Engineer: The site on this bacterial phage-related protein is mostly helical, with hydrophobic side chains set among acidic and basic ones. How does a nanobody cover the greasy parts while accommodating the charges around them?

The target sequence is: MPTLEIEGKQYQARCDFKFERTAEEKYNEKDESGNKQGGLRNVYLGLLEQRSSLYLIRFWDCALSHLKDKKPSVEKIEEALAKVIEDEGAKGAERLYKEAFQAVDQSGFFAVQVKRIWQDFDVLKKEIKQRVGETEAEFLKRKQEREDAKEMMAELEKLRKEMNK

The starting nanobody, numbered sequentially rather than by an antibody scheme, is: QVQLQESGGGLVQAGGSLRLSCAASRSLSSKSEFNWYRQPPGMQRELVATIGDGDLEIYADSVKGRFTISRDRARNTVYLQMNSLKPEDTGVYYCNALDIFPELGIGFDYWGQGTQVTVSS

The predicted pose of the binder on its target:
């Protein structure tokens, strides 16, 4: 499990129920249709695809939830991550993303949830058909959306392999 | 992973024009949305213009009639044409893209590093 130095003290990430609770309470964002897809899913896929400080902060905010009253503030987590990036540059940022992603992806605790995320993508392999009452223009737009989703799924699979090397 | 690279910022006199560009490192989804934000000195970042699904354009009241957002899908580039510039338009301009995948139930949010626009009186 990765560690982070915050104000001179070493903190170790933990993948547990408190991690999951924080993810669901704070990061279970609605998609365009108003549906919530899962907070753990948000953090996991964000770490994989976006490589942004936002998802590093979300990961550590969740991963330190077992500390309760002793948990560093989000602002202190942000400052600590910024210091690693300032000190180590691009290599430091890369290490932070890989460590956080691997912690979730390879967690025995989240193994079922991670498996389900990837299984949900399998439905995109099914042929789509024009719906009753759907115009050809609407169907072609939905077909393009399916192709967009397949391309992103392939990119995510590629990134997962890269992040686990 | 998408990198956004802004260009076209600089120093210009009031009443002048600038054209900002934002190049994405790959094509985004058919449902993608691009935004221009700006951060004036000492102030919070604010939305300036949006180009979304179906190339629908939305503008902040402060820039309506002066600024135009447009998209070249072949070049994966979004533009902000800024005319009749005022000193109030001074700030760092950020490109933002939201890459949306309804069938996956996800969207990915990307930001450029920003480009400085300075409008002198």

Analyst: Every structure and outcome here is a computed prediction, not a laboratory measurement. Each step edits the best binder so far, the parent, and is judged against it.

Engineer: Start with a claim: P102K, L104Y, F108S and D109Y, together in CDR3, would impair recognition of the target. True?

Analyst: True, predicted recognition is far worse, and the parent stays. Its L104 and F108 lie against hydrophobic target residues, including M152, while the variant has no reliable pose. No single edit can take the blame.

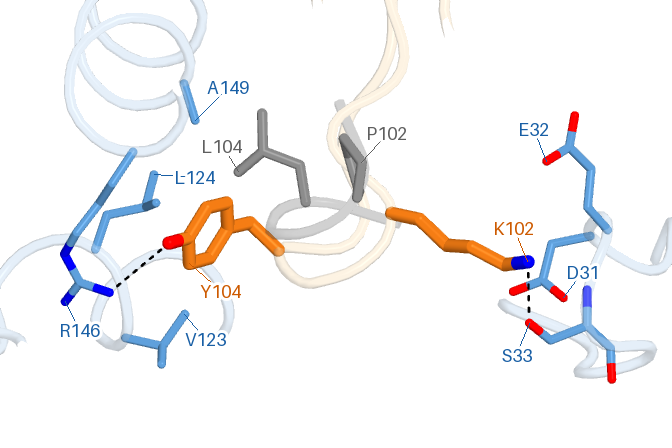
L104Y and P102K near target E32, L124 and A149, with old side chains gray, new ones orange and target residues blue. The close-ups each come from a single predicted structure, whose polar contacts are dashed; some don't hold up in repeat predictions, and the text doesn't count them.

Engineer: Does G105D strengthen the binder's hold?

Analyst: No, predicted binding stays roughly level, so glycine remains. This CDR3 position keeps its backbone hydrogen bond to target R41. Aspartate adds contact with target Q37 but approaches the negative D31, and those effects may cancel.

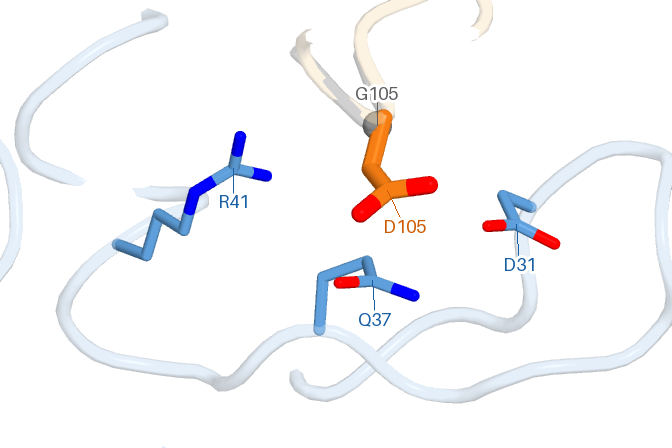
G105D beside target D31, Q37 and R41.

Engineer: Predict the consequence of F108N for target engagement.

Analyst: Probably weaker engagement. The ring rests on target L45, E49, Q50 and M152, whereas asparagine hydrogen-bonds to E49 and R51. Binder Q1 and D109 also each lose a backbone hydrogen bond. The new polar contacts seem a poor substitute for broad packing.

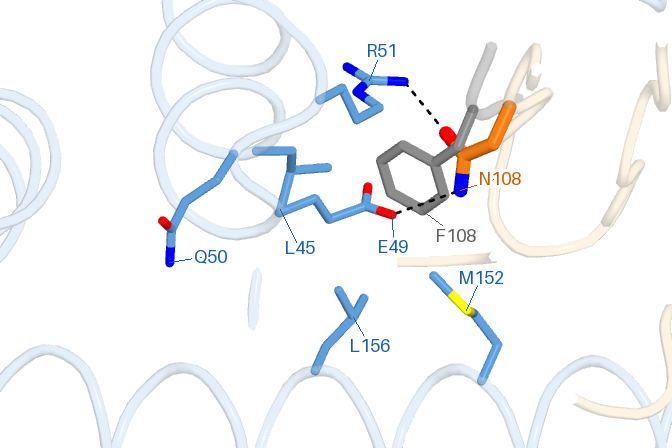
F108N among target L45, E49, Q50, R51 and M152.

Engineer: What's the binding verdict on F101L?

Analyst: Unfavorable: much weaker predicted binding. In the parent, this CDR3 ring lies against target D148 and M152. With leucine, the binder cannot be placed confidently, suggesting that hydrophobicity alone is insufficient here.

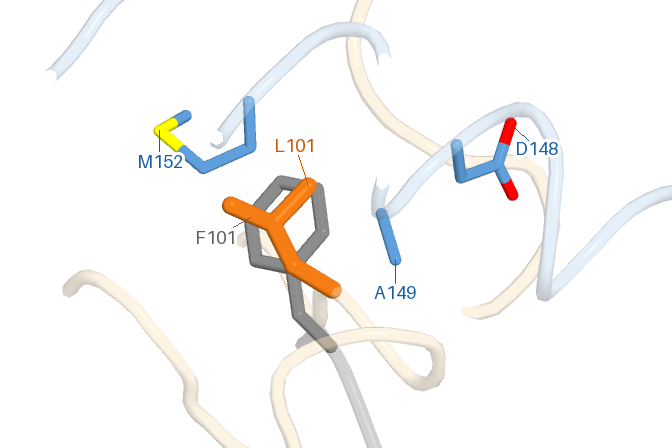
F101L laid onto the parent's pose, near target D148, A149 and M152.

Engineer: Would you keep the L104F variant or drop it?

Analyst: Drop it; modelled binding suffers badly. Leucine nestles among target F121, L124, A149 and M152, with a backbone hydrogen bond to R41. Phenylalanine yields no dependable pose, perhaps because its rigid ring is too bulky.

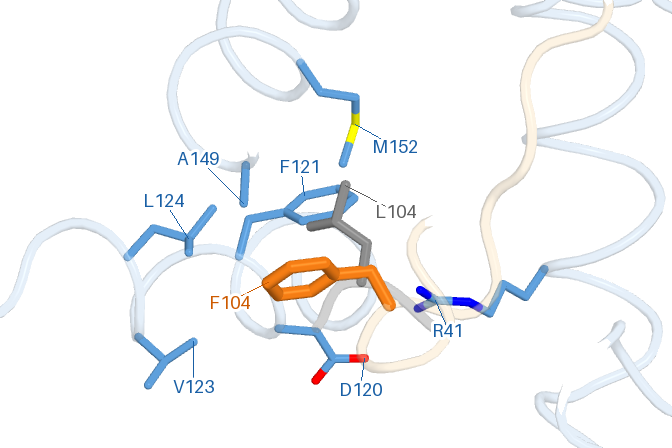
L104F among target R41, F121, L124, A149 and M152.

Engineer: Explain briefly how D53E changes binding.

Analyst: It leaves predicted binding as is, and isn't adopted. The longer CDR2 side chain keeps the salt bridge to target K141 but nears the like-charged E145. Binder Y110 loses its packing against target Q50.

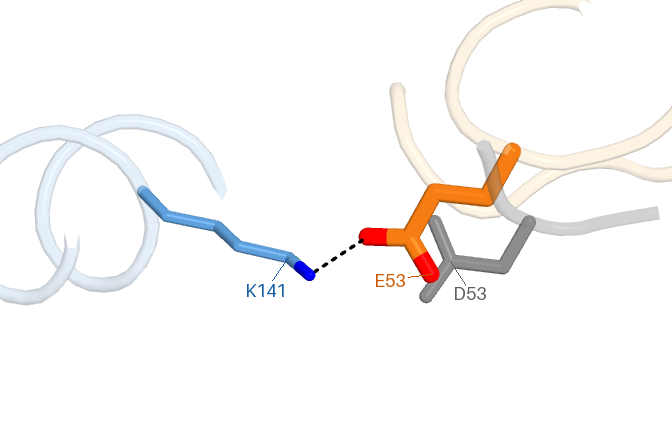
D53E beside target K141.

Engineer: Suppose I say D53W would impair recognition. True?

Analyst: Not true; predicted recognition stays steady, and the parent stands. Tryptophan leans on target K141 in place of the salt bridge, and binder Y110 again leaves target Q50. That charge pair appears replaceable.

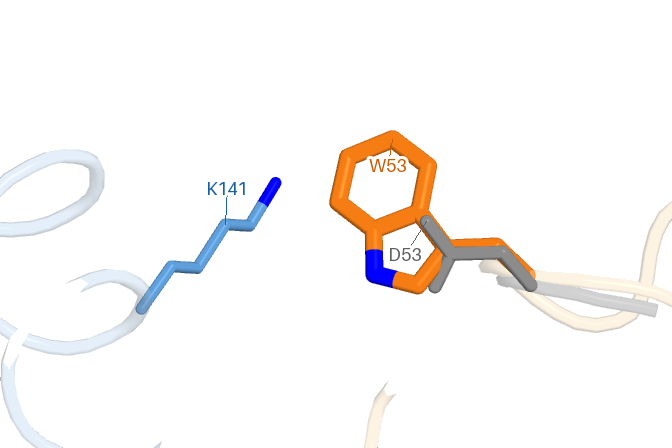
D53W beside target K141.

Engineer: Does F101I tighten the grip on the target?

Analyst: No, computed binding gets far weaker, with no trustworthy pose. Isoleucine branches near the backbone and probably cannot reproduce the flat face that phenylalanine offers target D148 and M152.

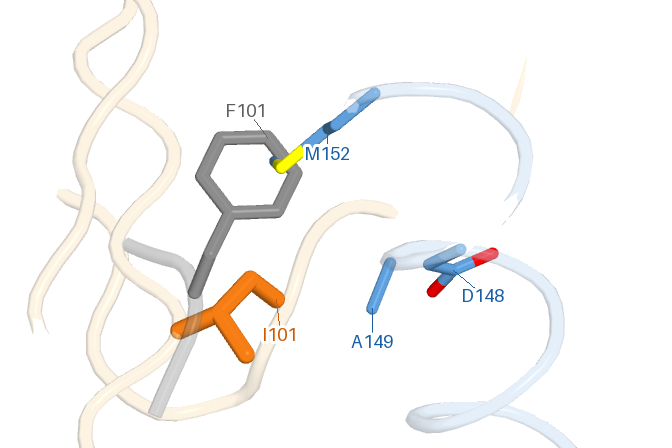
F101I near target D148, A149 and M152.

Engineer: What do you predict for engagement with L104Y alone?

Analyst: Probably much weaker engagement. Leucine's fit against target F121 and L124 gives way to an uncertain placement. Tyrosine brings a ring and a hydroxyl to a hydrophobic patch, and the L104F result suggests the ring alone is trouble.

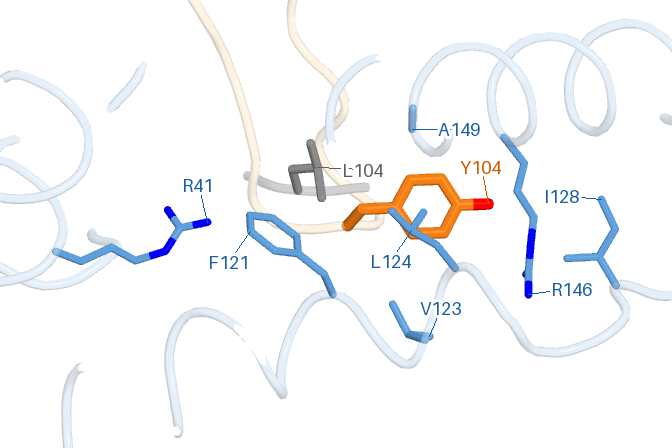
L104Y among target F121, L124, I128 and A149.

Engineer: What's the verdict on F101W, P102A, L104F and Y110L together?

Analyst: Unfavorable: far weaker expected binding, without a credible pose. Leucine lacks the hydroxyl of binder Y110, a residue that hydrogen-bonds to target E49. But L104F is already damaging alone, so this step says little about the other edits.

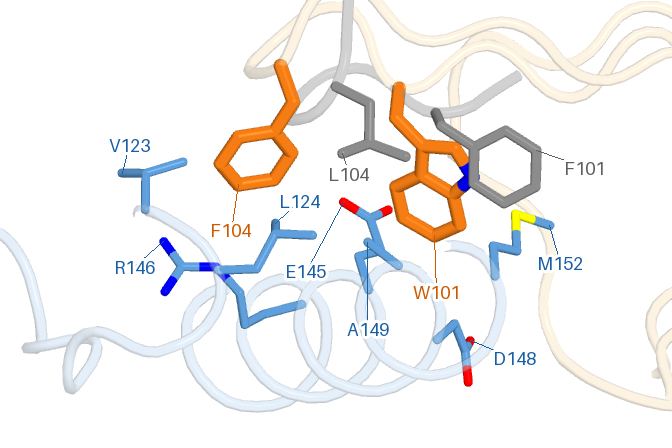
L104F and F101W near target L124, D148, A149 and M152.

Engineer: Keep or drop F101M?

Analyst: Drop it; predicted binding falls sharply, and the pose is unresolved. Even flexible methionine fails to replace the ring against target D148 and M152. Alongside leucine and isoleucine, it points to a need for aromatic shape.

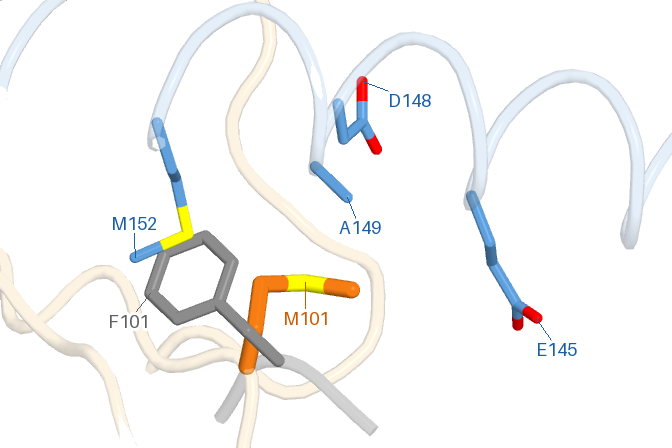
F101M near target E145, D148, A149 and M152.

Engineer: How does F108Q change binding?

Analyst: It severely erodes predicted binding. No convincing arrangement replaces the ring's contacts with target L45, E49, Q50 and M152. Like asparagine, glutamine probably offers too little nonpolar surface.

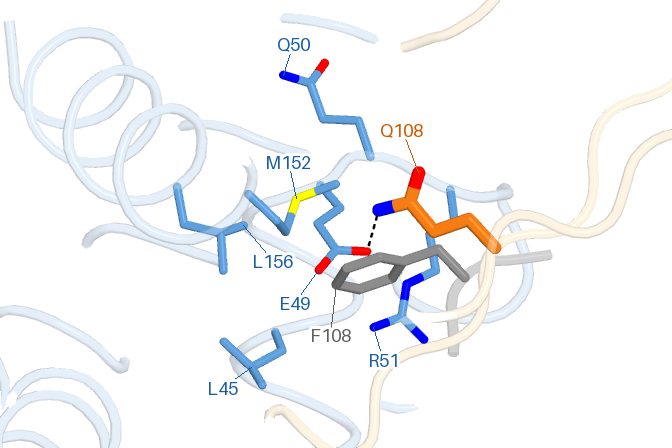
F108Q among target L45, E49, Q50 and M152.

Engineer: Another claim: E33I would impair recognition. True?

Analyst: Not true; predicted recognition improves, and this becomes the parent. The CDR1 glutamate has no stable target contact, while isoleucine just grazes target E32 and binder Y110 loses its packing on target Q50. Removing a negative charge near E32 may help, but the contacts alone don't explain the gain.

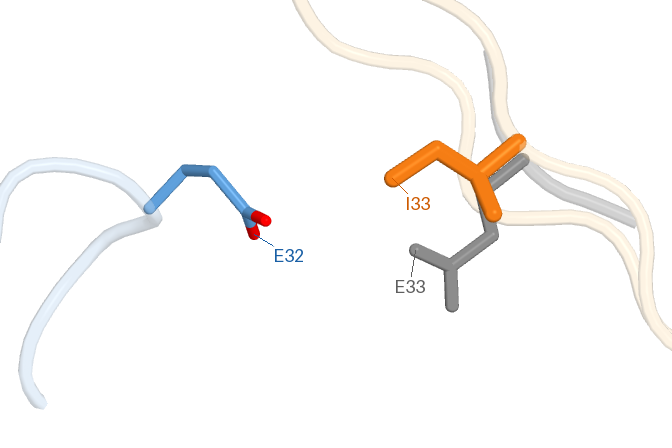
E33I beside target E32.

Engineer: Does F108L strengthen this parent's hold?

Analyst: No, modelled binding gets weaker. The ring touches target E49, Q50 and M152, but leucine retains only E49. Binder R26 loses its salt bridge to E49, and binder G105 and D109 lose backbone hydrogen bonds. The ring may help seat the surrounding loops.

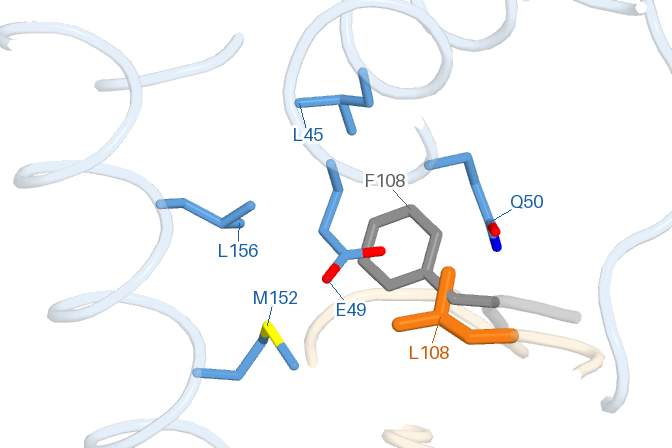
F108L among target L45, E49, Q50 and M152.

Engineer: Predict what G105R does to engagement.

Analyst: Probably no change, so glycine stays. Arginine preserves the backbone hydrogen bond to target R41, and adds a hydrogen bond to Q37 and a salt bridge to D120. Repulsion from R41 may offset those gains.

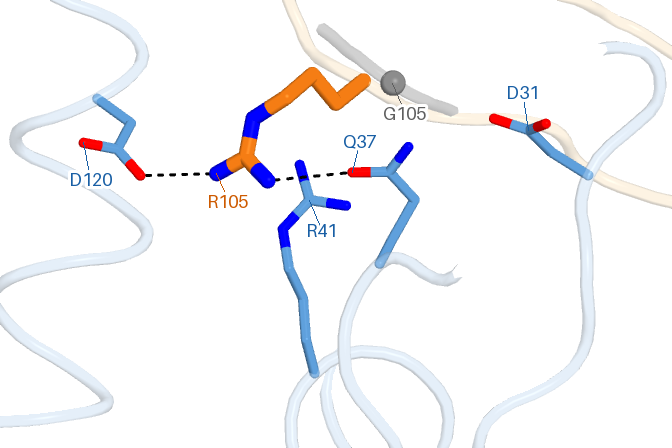
G105R near target D31, Q37, R41 and D120.

Engineer: What's the binding verdict on G52S, G54D, E103L and I106V together?

Analyst: Unfavorable: much weaker predicted binding, with no settled pose. In the parent's CDR3, E103 forms a salt bridge with target R146, and I106 rests against target L45 and F121. The CDR2 glycines make no lasting contact but may permit the loop's shape. The cause can't be isolated.

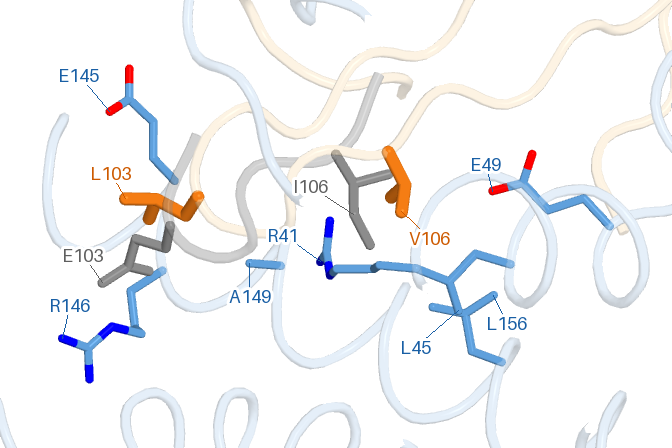
E103L and I106V near target R41, L45, R146 and A149.

Engineer: Explain briefly how D99N changes binding.

Analyst: It erodes predicted binding. Either residue at this CDR3 position only brushes target M152, yet binder R26 switches its salt bridge from target E49 to E155. The aspartate may act indirectly, by orienting R26.

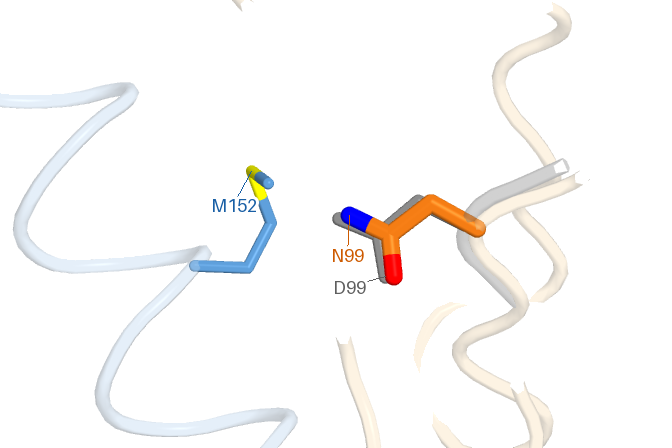
D99N beside target M152.

Engineer: Consider this statement: K31R, D55G, E103A and G107S together would impair recognition. True?

Analyst: Not true; predicted recognition improves, and all four carry forward. In CDR1, arginine keeps lysine's salt bridge to target E145 and adds one to E32, despite nearing the positive K141. Binder A103 gives up the bridge to target R146, S107 skims target Q50, and position 55 in CDR2 still makes no steady contact. Binder S30 and P102 gain packing on target Q144 and E145, respectively. The credit belongs to the combination.

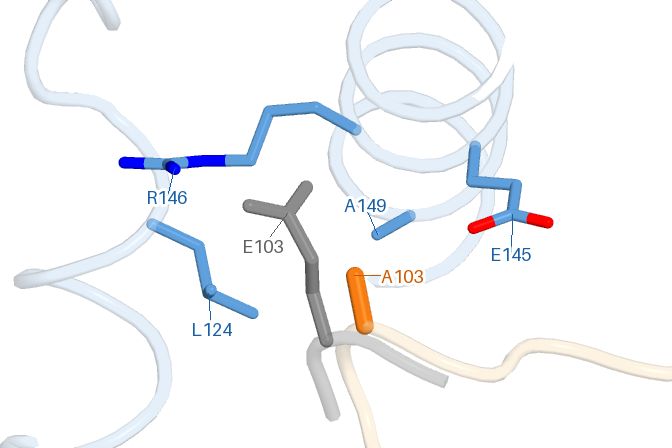
E103A near target L124, E145, R146 and A149.

Engineer: Which design comes out best overall?

Analyst: The one carrying K31R, E33I, D55G, E103A and G107S. It is predicted to bind far better than the start, with a confidently modelled interface.

Its sequence is: QVQLQESGGGLVQAGGSLRLSCAASRSLSSRSIFNWYRQPPGMQRELVATIGDGGLEIYADSVKGRFTISRDRARNTVYLQMNSLKPEDTGVYYCNALDIFPALGISFDYWGQGTQVTVSS

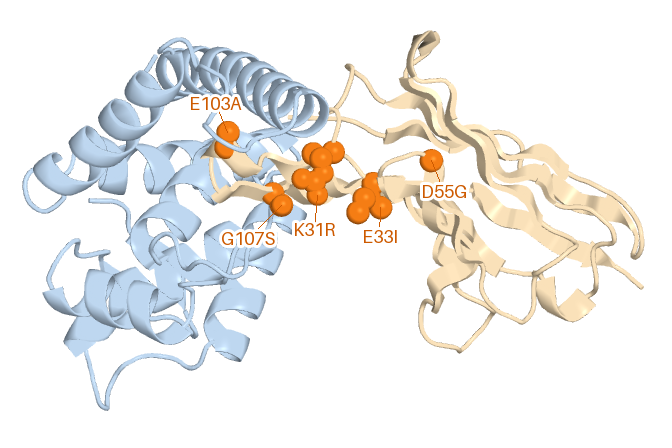
The final complex, with the target pale blue, the binder pale orange and side chains that differ from the start as orange spheres.

Engineer: So what does this target want from a binder?

Analyst: The predictions favor a precisely shaped hydrophobic CDR3: phenylalanine at 101 against target D148 and M152, leucine at 104 among target F121, L124, A149 and M152, and phenylalanine at 108 across target E49, Q50 and M152. Around that core, they favor a CDR1 suited to the target's acids, with binder R26 pairing with target E49, binder R31 with target E32 and E145, and isoleucine rather than glutamate at 33.

Binder positions 53 and 105 tolerate the substitutions tried without benefit, and the salt bridge from 103 is dispensable in at least one combination. The predictions argue against aliphatic replacements at 101, aromatic rings at 104, amides or leucine at 108, and asparagine in place of aspartate at 99.